Nanobody design against a bacterial dinitrogenase iron-molybdenum cofactor biosynthesis domain-containing protein

A lone methionine sits among charged residues on the helical side of this site, next to strands that carry small nonpolar and polar side chains. The target is a bacterial dinitrogenase iron-molybdenum cofactor biosynthesis domain-containing protein, and the binder is a 122-residue nanobody. All structures and binding outcomes here are computed, not measured.

Target sequence: MPATLLIPLYRDEVAPRFDLAGEVLLVTLDAEGTETERSSVVLAHASSEDICRMALEEKVRTVICSGIDEEFWQYLRWKRIEVIDNVIGPVEEALRRHAAGMLRSGDILFHREGA

Starting nanobody: DVQLVESGGGLVQPGGSLRLSCAASGRISSSYSLGWFRQAPGKEREFIGAIRLSGDRKYYALSEKGRFTISRDNSKNTLYLQMNSLRPEDTAVYYCAAGRGPRISGGDYDYWGQGTLVTVSS

Numbering runs sequentially along each chain, without an antibody scheme. In the starting model, the binder's CDR2 and adjoining framework make backbone hydrogen bonds to target Ser40, Val42 and Ala44, while CDR3 reaches target Glu37 and Glu58. Each trial edits the incumbent, the best nanobody so far, and edits carry forward only when they produce a new incumbent.

Trial 1 is R57Y+P102H+I104N. Binder Arg57, in CDR2, lies against target Val41, Leu43 and Met54 and forms a salt bridge with Glu57, close to the like charge of Arg53. In CDR3, Pro102 touches target Glu58 and Ile104 touches target Glu37. The predicted change in binding is a decrease. No reliable pose emerges. Tyrosine may lack arginine's reach, but the three edits cannot be separated.

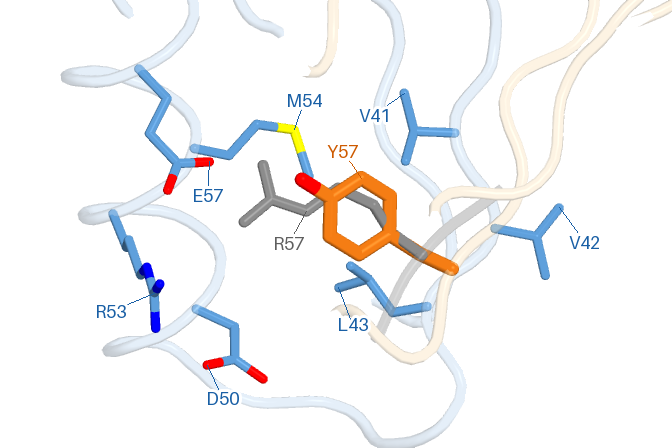
R57Y is shown with the old side chain gray, the new one orange and target residues, including Met54 and Glu57, blue. Only one of the repeated predictions is pictured each time, with dashes for its possible hydrogen bonds; some don't hold up in repeat predictions, and the text doesn't count them.

Trial 2, D56S+R57H+P102L, replaces the same arginine and proline along with CDR2 Asp56, whose backbone bonds to that of target Ala44. This mutant should, by prediction, bind far less avidly than the incumbent. Its placement is uncertain, so no contacts explain the loss, though histidine may be too short to span the target's strand and helix.

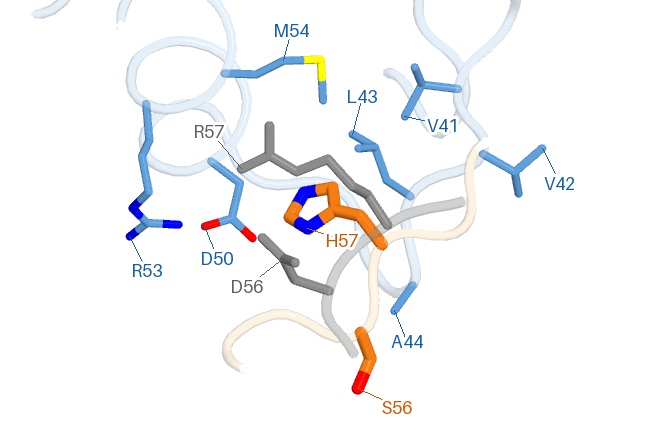
R57H+D56S appears beside target Leu43, Ala44 and Met54.

Trial 3 is K58I+I104N. CDR2 Lys58 pairs backbone to backbone with target Val42, and binder Ile104 rests on target Glu37. On this prediction, the edits would make binding stronger, and the design becomes the incumbent. Binder Ile58 keeps the backbone bond, Asn104 only grazes target Glu37, and framework Leu62 leaves target Ser39. The contacts do not explain the gain, but beta-branched isoleucine may steady the binder's strand.

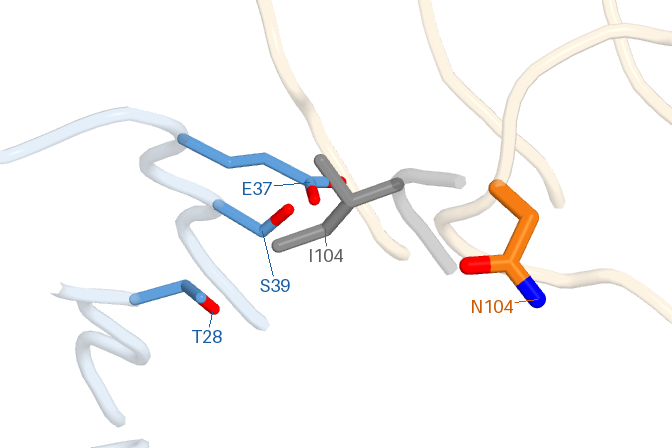
I104N is drawn with target Thr28, Glu37 and Ser39.

Trial 4 is I58L+Y59F. Binder Ile58 holds the backbone bond to target Val42, while its CDR2 neighbor Tyr59 lies against target Val41 and Glu58 and hydrogen bonds to the latter. Swap these in and the nanobody ends up a much weaker predicted binder, with no dependable pose. Phenylalanine lacks the hydroxyl for that hydrogen bond, and leucine favors strands less than isoleucine does. Either could matter.

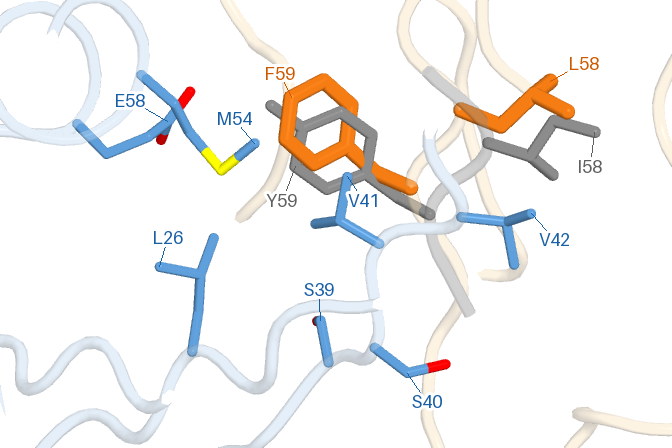
Y59F+I58L is shown near target Val41, Val42 and Glu58.

Trial 5 is D56K+P102Y. Binder Asp56 bonds to the backbone of target Ala44, and binder Pro102 just brushes target Glu58. For this pair, predicted binding worsens sharply. The complex cannot be modelled with confidence. Reversing a charge in CDR2 or replacing a rigid proline with a large ring might disturb the loops.

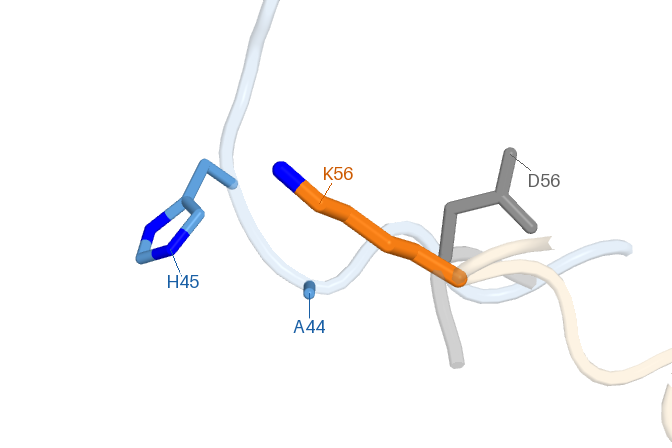
D56K appears beside target Ala44 and His45.

Trial 6, D56I+I58V, changes the binder residues whose backbones pair with target Ala44 and Val42. The computed effect is a decrease in binding. Binder Val58 keeps its bond, whereas Ile56 merely rests against target Ala44. The lost backbone bond may contribute, and a new salt bridge from binder Arg52 to target Glu58 does not rescue the design.

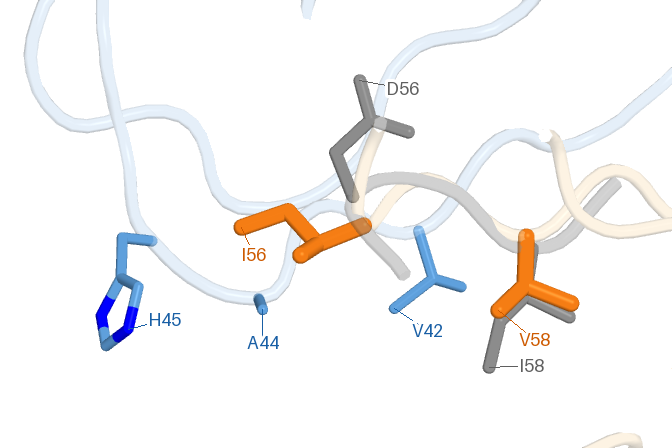
D56I+I58V is drawn with target Val42, Ala44 and His45.

Trial 7 is G55R+R57W+N104I. CDR2 Gly55 scarcely meets target Ala44, binder Arg57 contacts target Val41, Met54 and Glu57, and binder Asn104 grazes target Glu37. The mutant is expected to bind more avidly than the incumbent, and replaces it.

Binder Trp57 spreads over target Val41, Leu43, Arg53, Met54 and Glu57. Binder Arg55 takes over the salt bridge to target Glu57, despite lying against the positive target Arg53, and binder Arg52 gains one to target Glu58. Binder Ile104 again covers target Glu37, while hydrogen bonds from binder Asp56 to target Ala44 and binder Arg103 to target Thr28 drop out. Plausibly the broad indole buries nonpolar surface while the relocated arginine preserves charge pairing, though no edit is isolated.

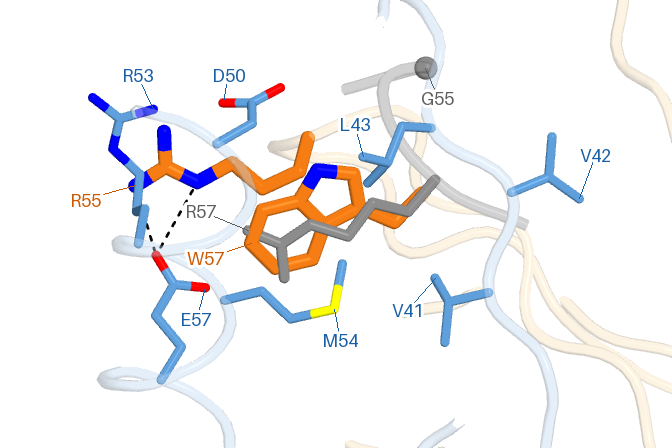
R57W+G55R is shown against target Leu43, Arg53, Met54 and Glu57.

Trial 8 is Y59L+I104R. Binder Tyr59 touches target Leu26 and Val41 and hydrogen bonds to Glu58, while binder Ile104 sits on target Glu37. As modelled, the edits would make binding far weaker. No trustworthy pose results. Losing tyrosine's ring and hydroxyl seems the likelier cause, since arginine ought to suit a nearby glutamate.

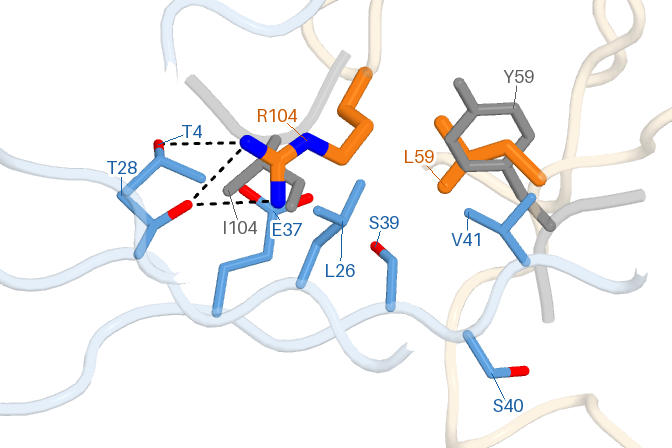
Y59L+I104R appears with target Leu26, Glu37 and Val41.

Trial 9 is P102H+I104K, in CDR3, where Pro102 hardly reaches target Glu58 and Ile104 lies on target Glu37. With these swapped in, the nanobody ends up a stronger predicted binder and becomes the incumbent. Binder His102 settles against target Glu58 and Lys104 against target Glu37, although binder Trp57 loses contact with target Val41 and Glu57. Polar and basic side chains may suit this acidic edge, but neither forms a salt bridge.

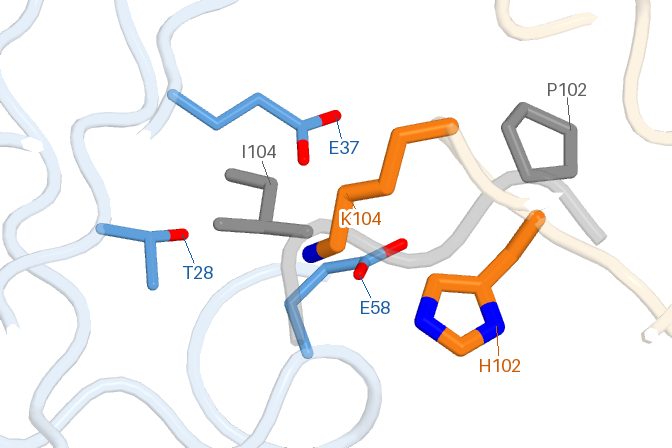
I104K+P102H is shown near target Glu37 and Glu58, with the old binder laid onto the new pose.

Trial 10 is G101T+K104I. CDR3 Gly101 has no lasting target contact, and binder Lys104 leans on target Glu37. The predicted change is a fall in binding. Binder Thr101 also stays off the target, Ile104 keeps the contact with target Glu37, and binder Trp57 regains target Val41 and Glu57. These contacts do not account for the loss. The loop may need glycine's backbone freedom.

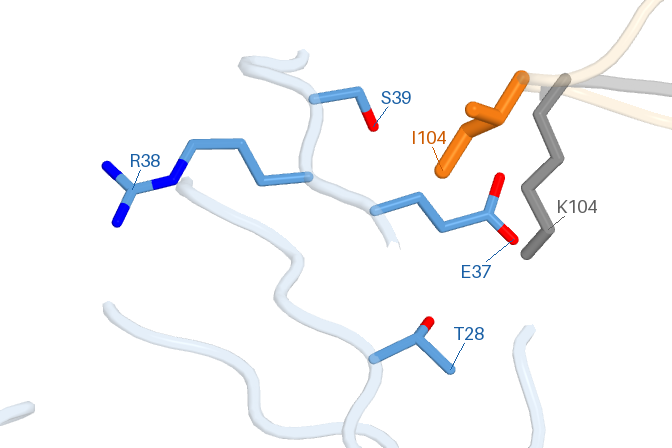
K104I is drawn beside target Thr28, Glu37 and Arg38.

Trial 11 is R52N+K104I. CDR2 Arg52 forms salt bridges with target Glu57 and Glu58, and binder Lys104 touches target Glu37. This mutant is predicted to bind less avidly than the incumbent. Binder Asn52 makes no persistent contact, and Ile104 only skims target Glu37. Short, neutral asparagine probably cannot replace arginine's link to the acidic pair.

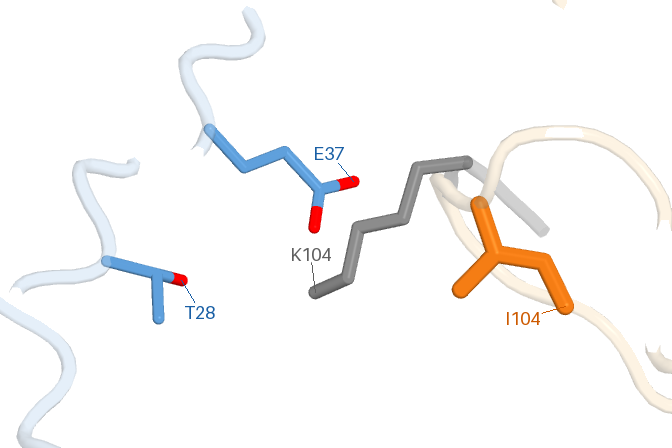
K104I appears with target Thr28 and Glu37.

Trial 12, R52N+G101T+K104I, combines the previous two sets, replacing the binder's salt-bridging arginine, its free glycine and its lysine on target Glu37. On this prediction, binding would be weaker. Neither binder Asn52 nor Thr101 holds the target, and Ile104 makes only glancing contact. The missing salt bridges are again a likely contributor.

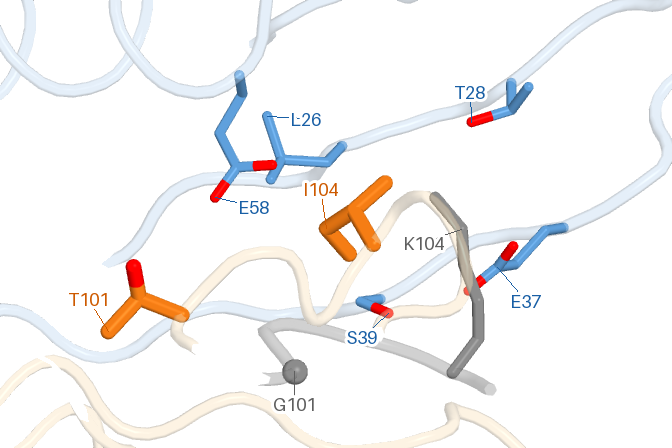
K104I+G101T is shown near target Thr28, Glu37 and Glu58, with the old binder laid onto the new pose.

Trial 13 is W57Y+I58L. Binder Trp57 covers target Leu43, Asp50, Arg53 and Met54, and binder Ile58 pairs with target Val42. Make these swaps and the nanobody ends up a far weaker binder in the prediction. Binder Leu58 keeps the backbone bond. Binder Tyr57 reaches target Val41, Leu43 and Met54 but not Asp50 or Arg53, and binder Tyr59 no longer packs against target Glu58. The smaller ring probably covers too little of the helix, though leucine may share the blame.

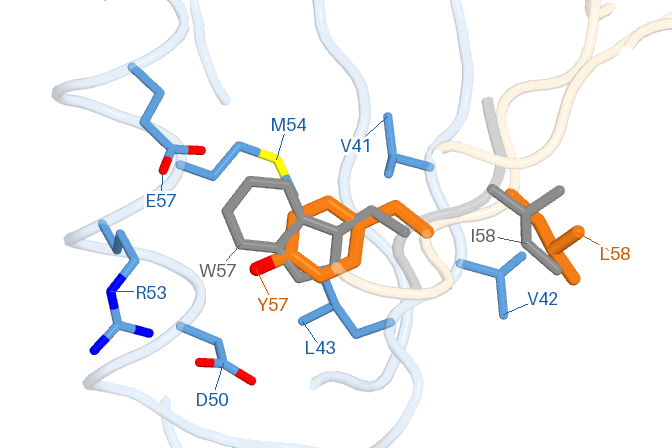
W57Y+I58L is drawn with target Val42, Asp50, Arg53 and Met54.

Trial 14 is K104I+G106L. Binder Lys104 rests on target Glu37, while CDR3 Gly106 has no stable contact. Here predicted binding holds about level, and the incumbent stays. Binder Ile104 lies against target Glu37 and adds a backbone hydrogen bond to it, while binder Leu106 finds no partner. Lysine thus seems dispensable, which points toward G101T and R52N in trials 10 to 12.

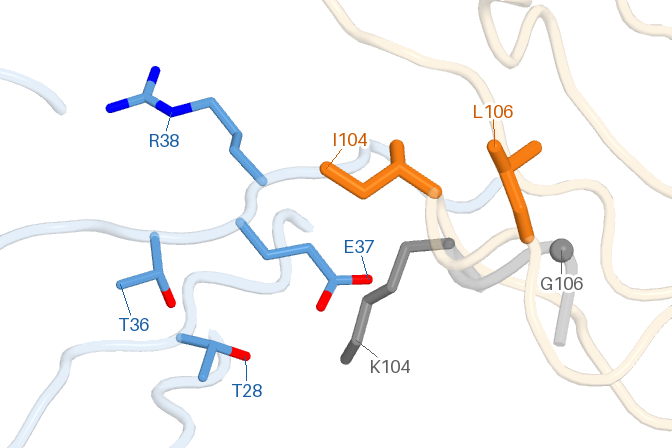
K104I+G106L appears beside target Thr36, Glu37 and Arg38.

Trial 15 is D56S+Y59R+R103L. Binder Asp56 lightly touches target Val42 and Ala44, and binder Tyr59 engages target Val41 and Glu58. CDR3 Arg103 hydrogen bonds to target Thr28 and forms a salt bridge with target Glu58. The modelled change in binding is a decrease.

Binder Ser56 remains peripheral. Binder Arg59 touches target Val41, hydrogen bonds to Ser39 and pairs with Glu58, but binder Leu103 disengages. Binder Arg52 also loses its bridge to target Glu58, and binder Lys104 leaves target Glu37. The new arginine apparently fails to repay these losses.

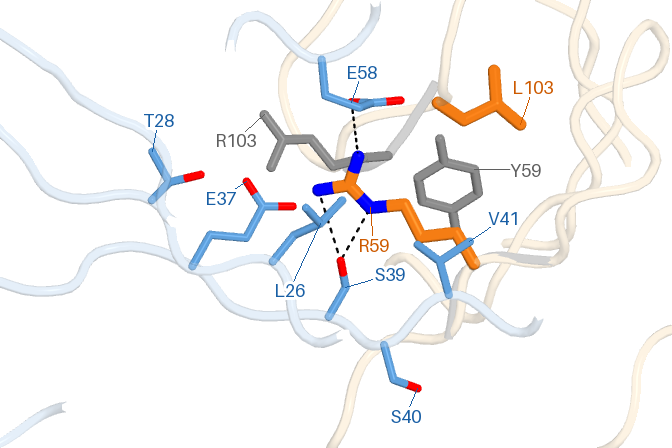
Y59R+R103L is shown with target Thr28, Ser39, Val41 and Glu58.

Trial 16 is W57F+H102K+R103H. Binder Trp57 covers the patch around target Met54, binder His102 touches target Glu58, and binder Arg103 links target Thr28 and Glu58. The mutant is expected to bind much less avidly than the incumbent. No convincing pose is found. A smaller ring at binder position 57 and a shorter, mostly neutral residue at 103 are both plausible causes.

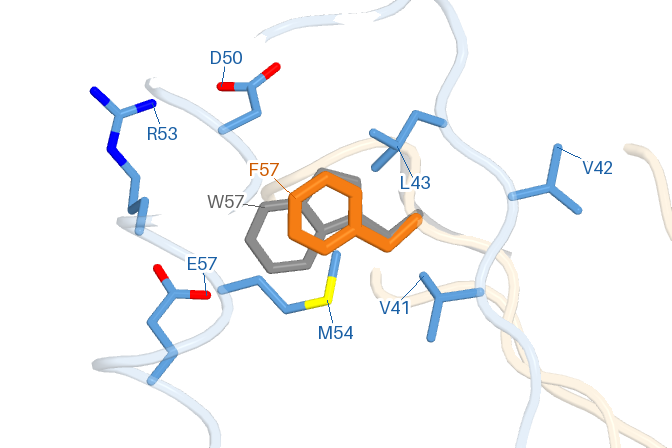
W57F is drawn against target Leu43, Asp50, Arg53 and Met54.

Trial 17 is R55Y+Y59I. Binder Arg55 lies on target Arg53 and pairs with Glu57, while binder Tyr59 spans target Val41 and Glu58. As computed, the edits would make binding much weaker. Binder Tyr55 stays on target Arg53 and hydrogen bonds to Glu57, but binder Ile59 retains only target Val41. Nonpolar contact alone seems insufficient at position 59.

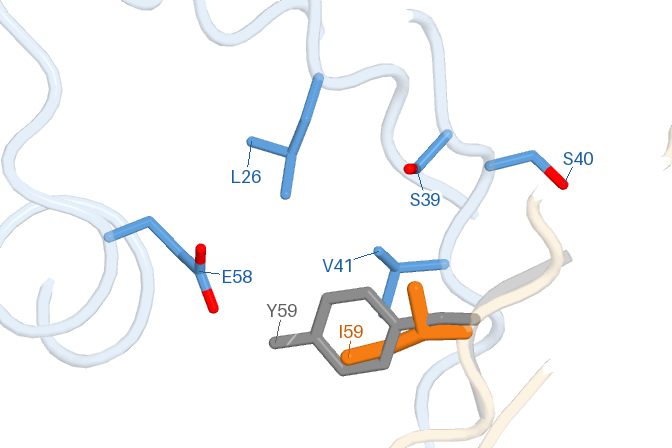
Y59I appears near target Leu26, Val41 and Glu58.

Trial 18 is R52Y+Y59N. Binder Arg52 bridges target Glu57 and Glu58, and binder Tyr59 contacts target Val41 and Glu58. Put these in and the nanobody ends up a far weaker predicted binder. Binder Tyr52 offers a hydrogen bond to target Glu58 in place of the salt bridges. Binder Asn59 touches target Val41 and bonds to Ser39 but misses Glu58. Both edits probably loosen the hold on the acidic helix.

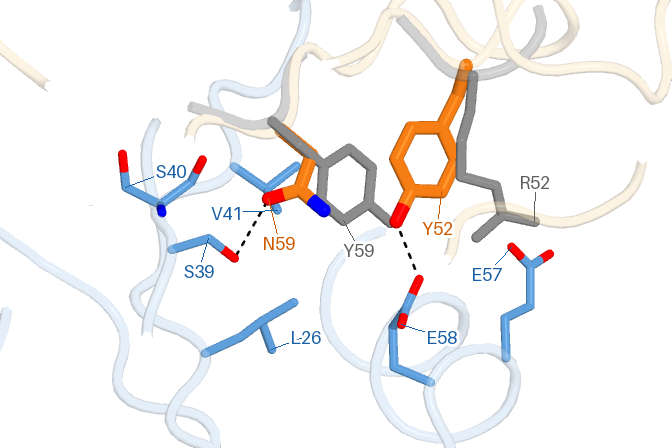
Y59N+R52Y is shown with target Ser39, Val41, Glu57 and Glu58.

Trial 19 is R55Y+I58F. Binder Arg55 pairs with target Glu57 beside Arg53, and binder Ile58 bonds to the backbone of target Val42. For these edits, predicted binding worsens. Binder Phe58 keeps that bond, Tyr55 trades the salt bridge for a hydrogen bond and packing, and binder Trp57 shifts from target Asp50 toward Val41 and Glu57. The charge pair may be worth the nearby repulsion. Trial 17 shares R55Y and falls further, suggesting that Y59I is costly there.

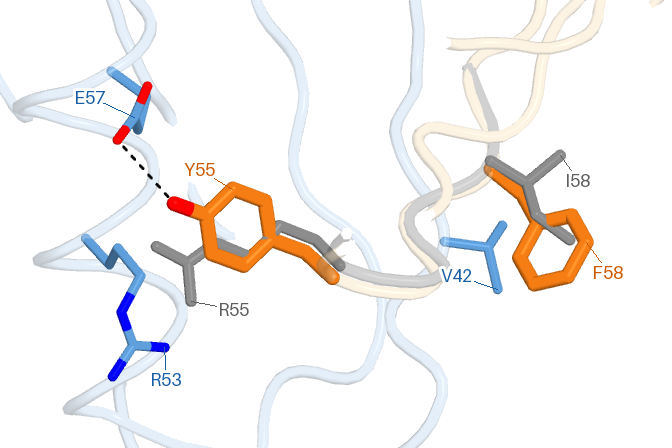
R55Y+I58F is drawn beside target Val42, Arg53 and Glu57.

The best design overall comes from trial 9 and carries G55R+R57W+K58I+P102H+I104K relative to the start. It is predicted to bind far better than the starting nanobody, and its interface is modelled with confidence.

Final nanobody: DVQLVESGGGLVQPGGSLRLSCAASGRISSSYSLGWFRQAPGKEREFIGAIRLSRDWIYYALSEKGRFTISRDNSKNTLYLQMNSLRPEDTAVYYCAAGRGHRKSGGDYDYWGQGTLVTVSS

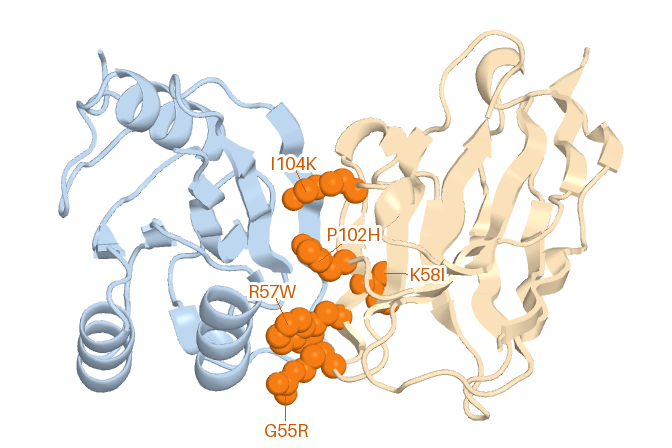
The whole final complex is shown with the target pale blue, the binder pale orange and side chains that differ from the start as orange spheres.

The predictions favor a binder that pairs with the target's strand, covers the patch around target Met54 and offers positive charge to the glutamates on the helix. Binder Ile58 and Tyr60 supply the backbone pairing with target Val42 and Ser40, supported by framework Leu62 on target Arg38 and framework Lys65 in a salt bridge with target Glu23. Binder position 57 does best with a broad tryptophan, accompanied by Arg55 to pair with target Glu57. Binder position 59 favors tyrosine, whose ring meets target Val41 while its hydroxyl can reach Glu58. Binder Arg52, His102 and Arg103 converge on that same glutamate. Position 104 is more permissive, accepting lysine or isoleucine.

The predictions disfavor smaller rings at binder position 57, every tested replacement of Tyr59, and removal of the arginines at 52, 55 or 103. Designs that alter binder Asp56, Ile58 or Gly101 also fare worse. Because every trial combines edits, these preferences are inferences from recurring patterns.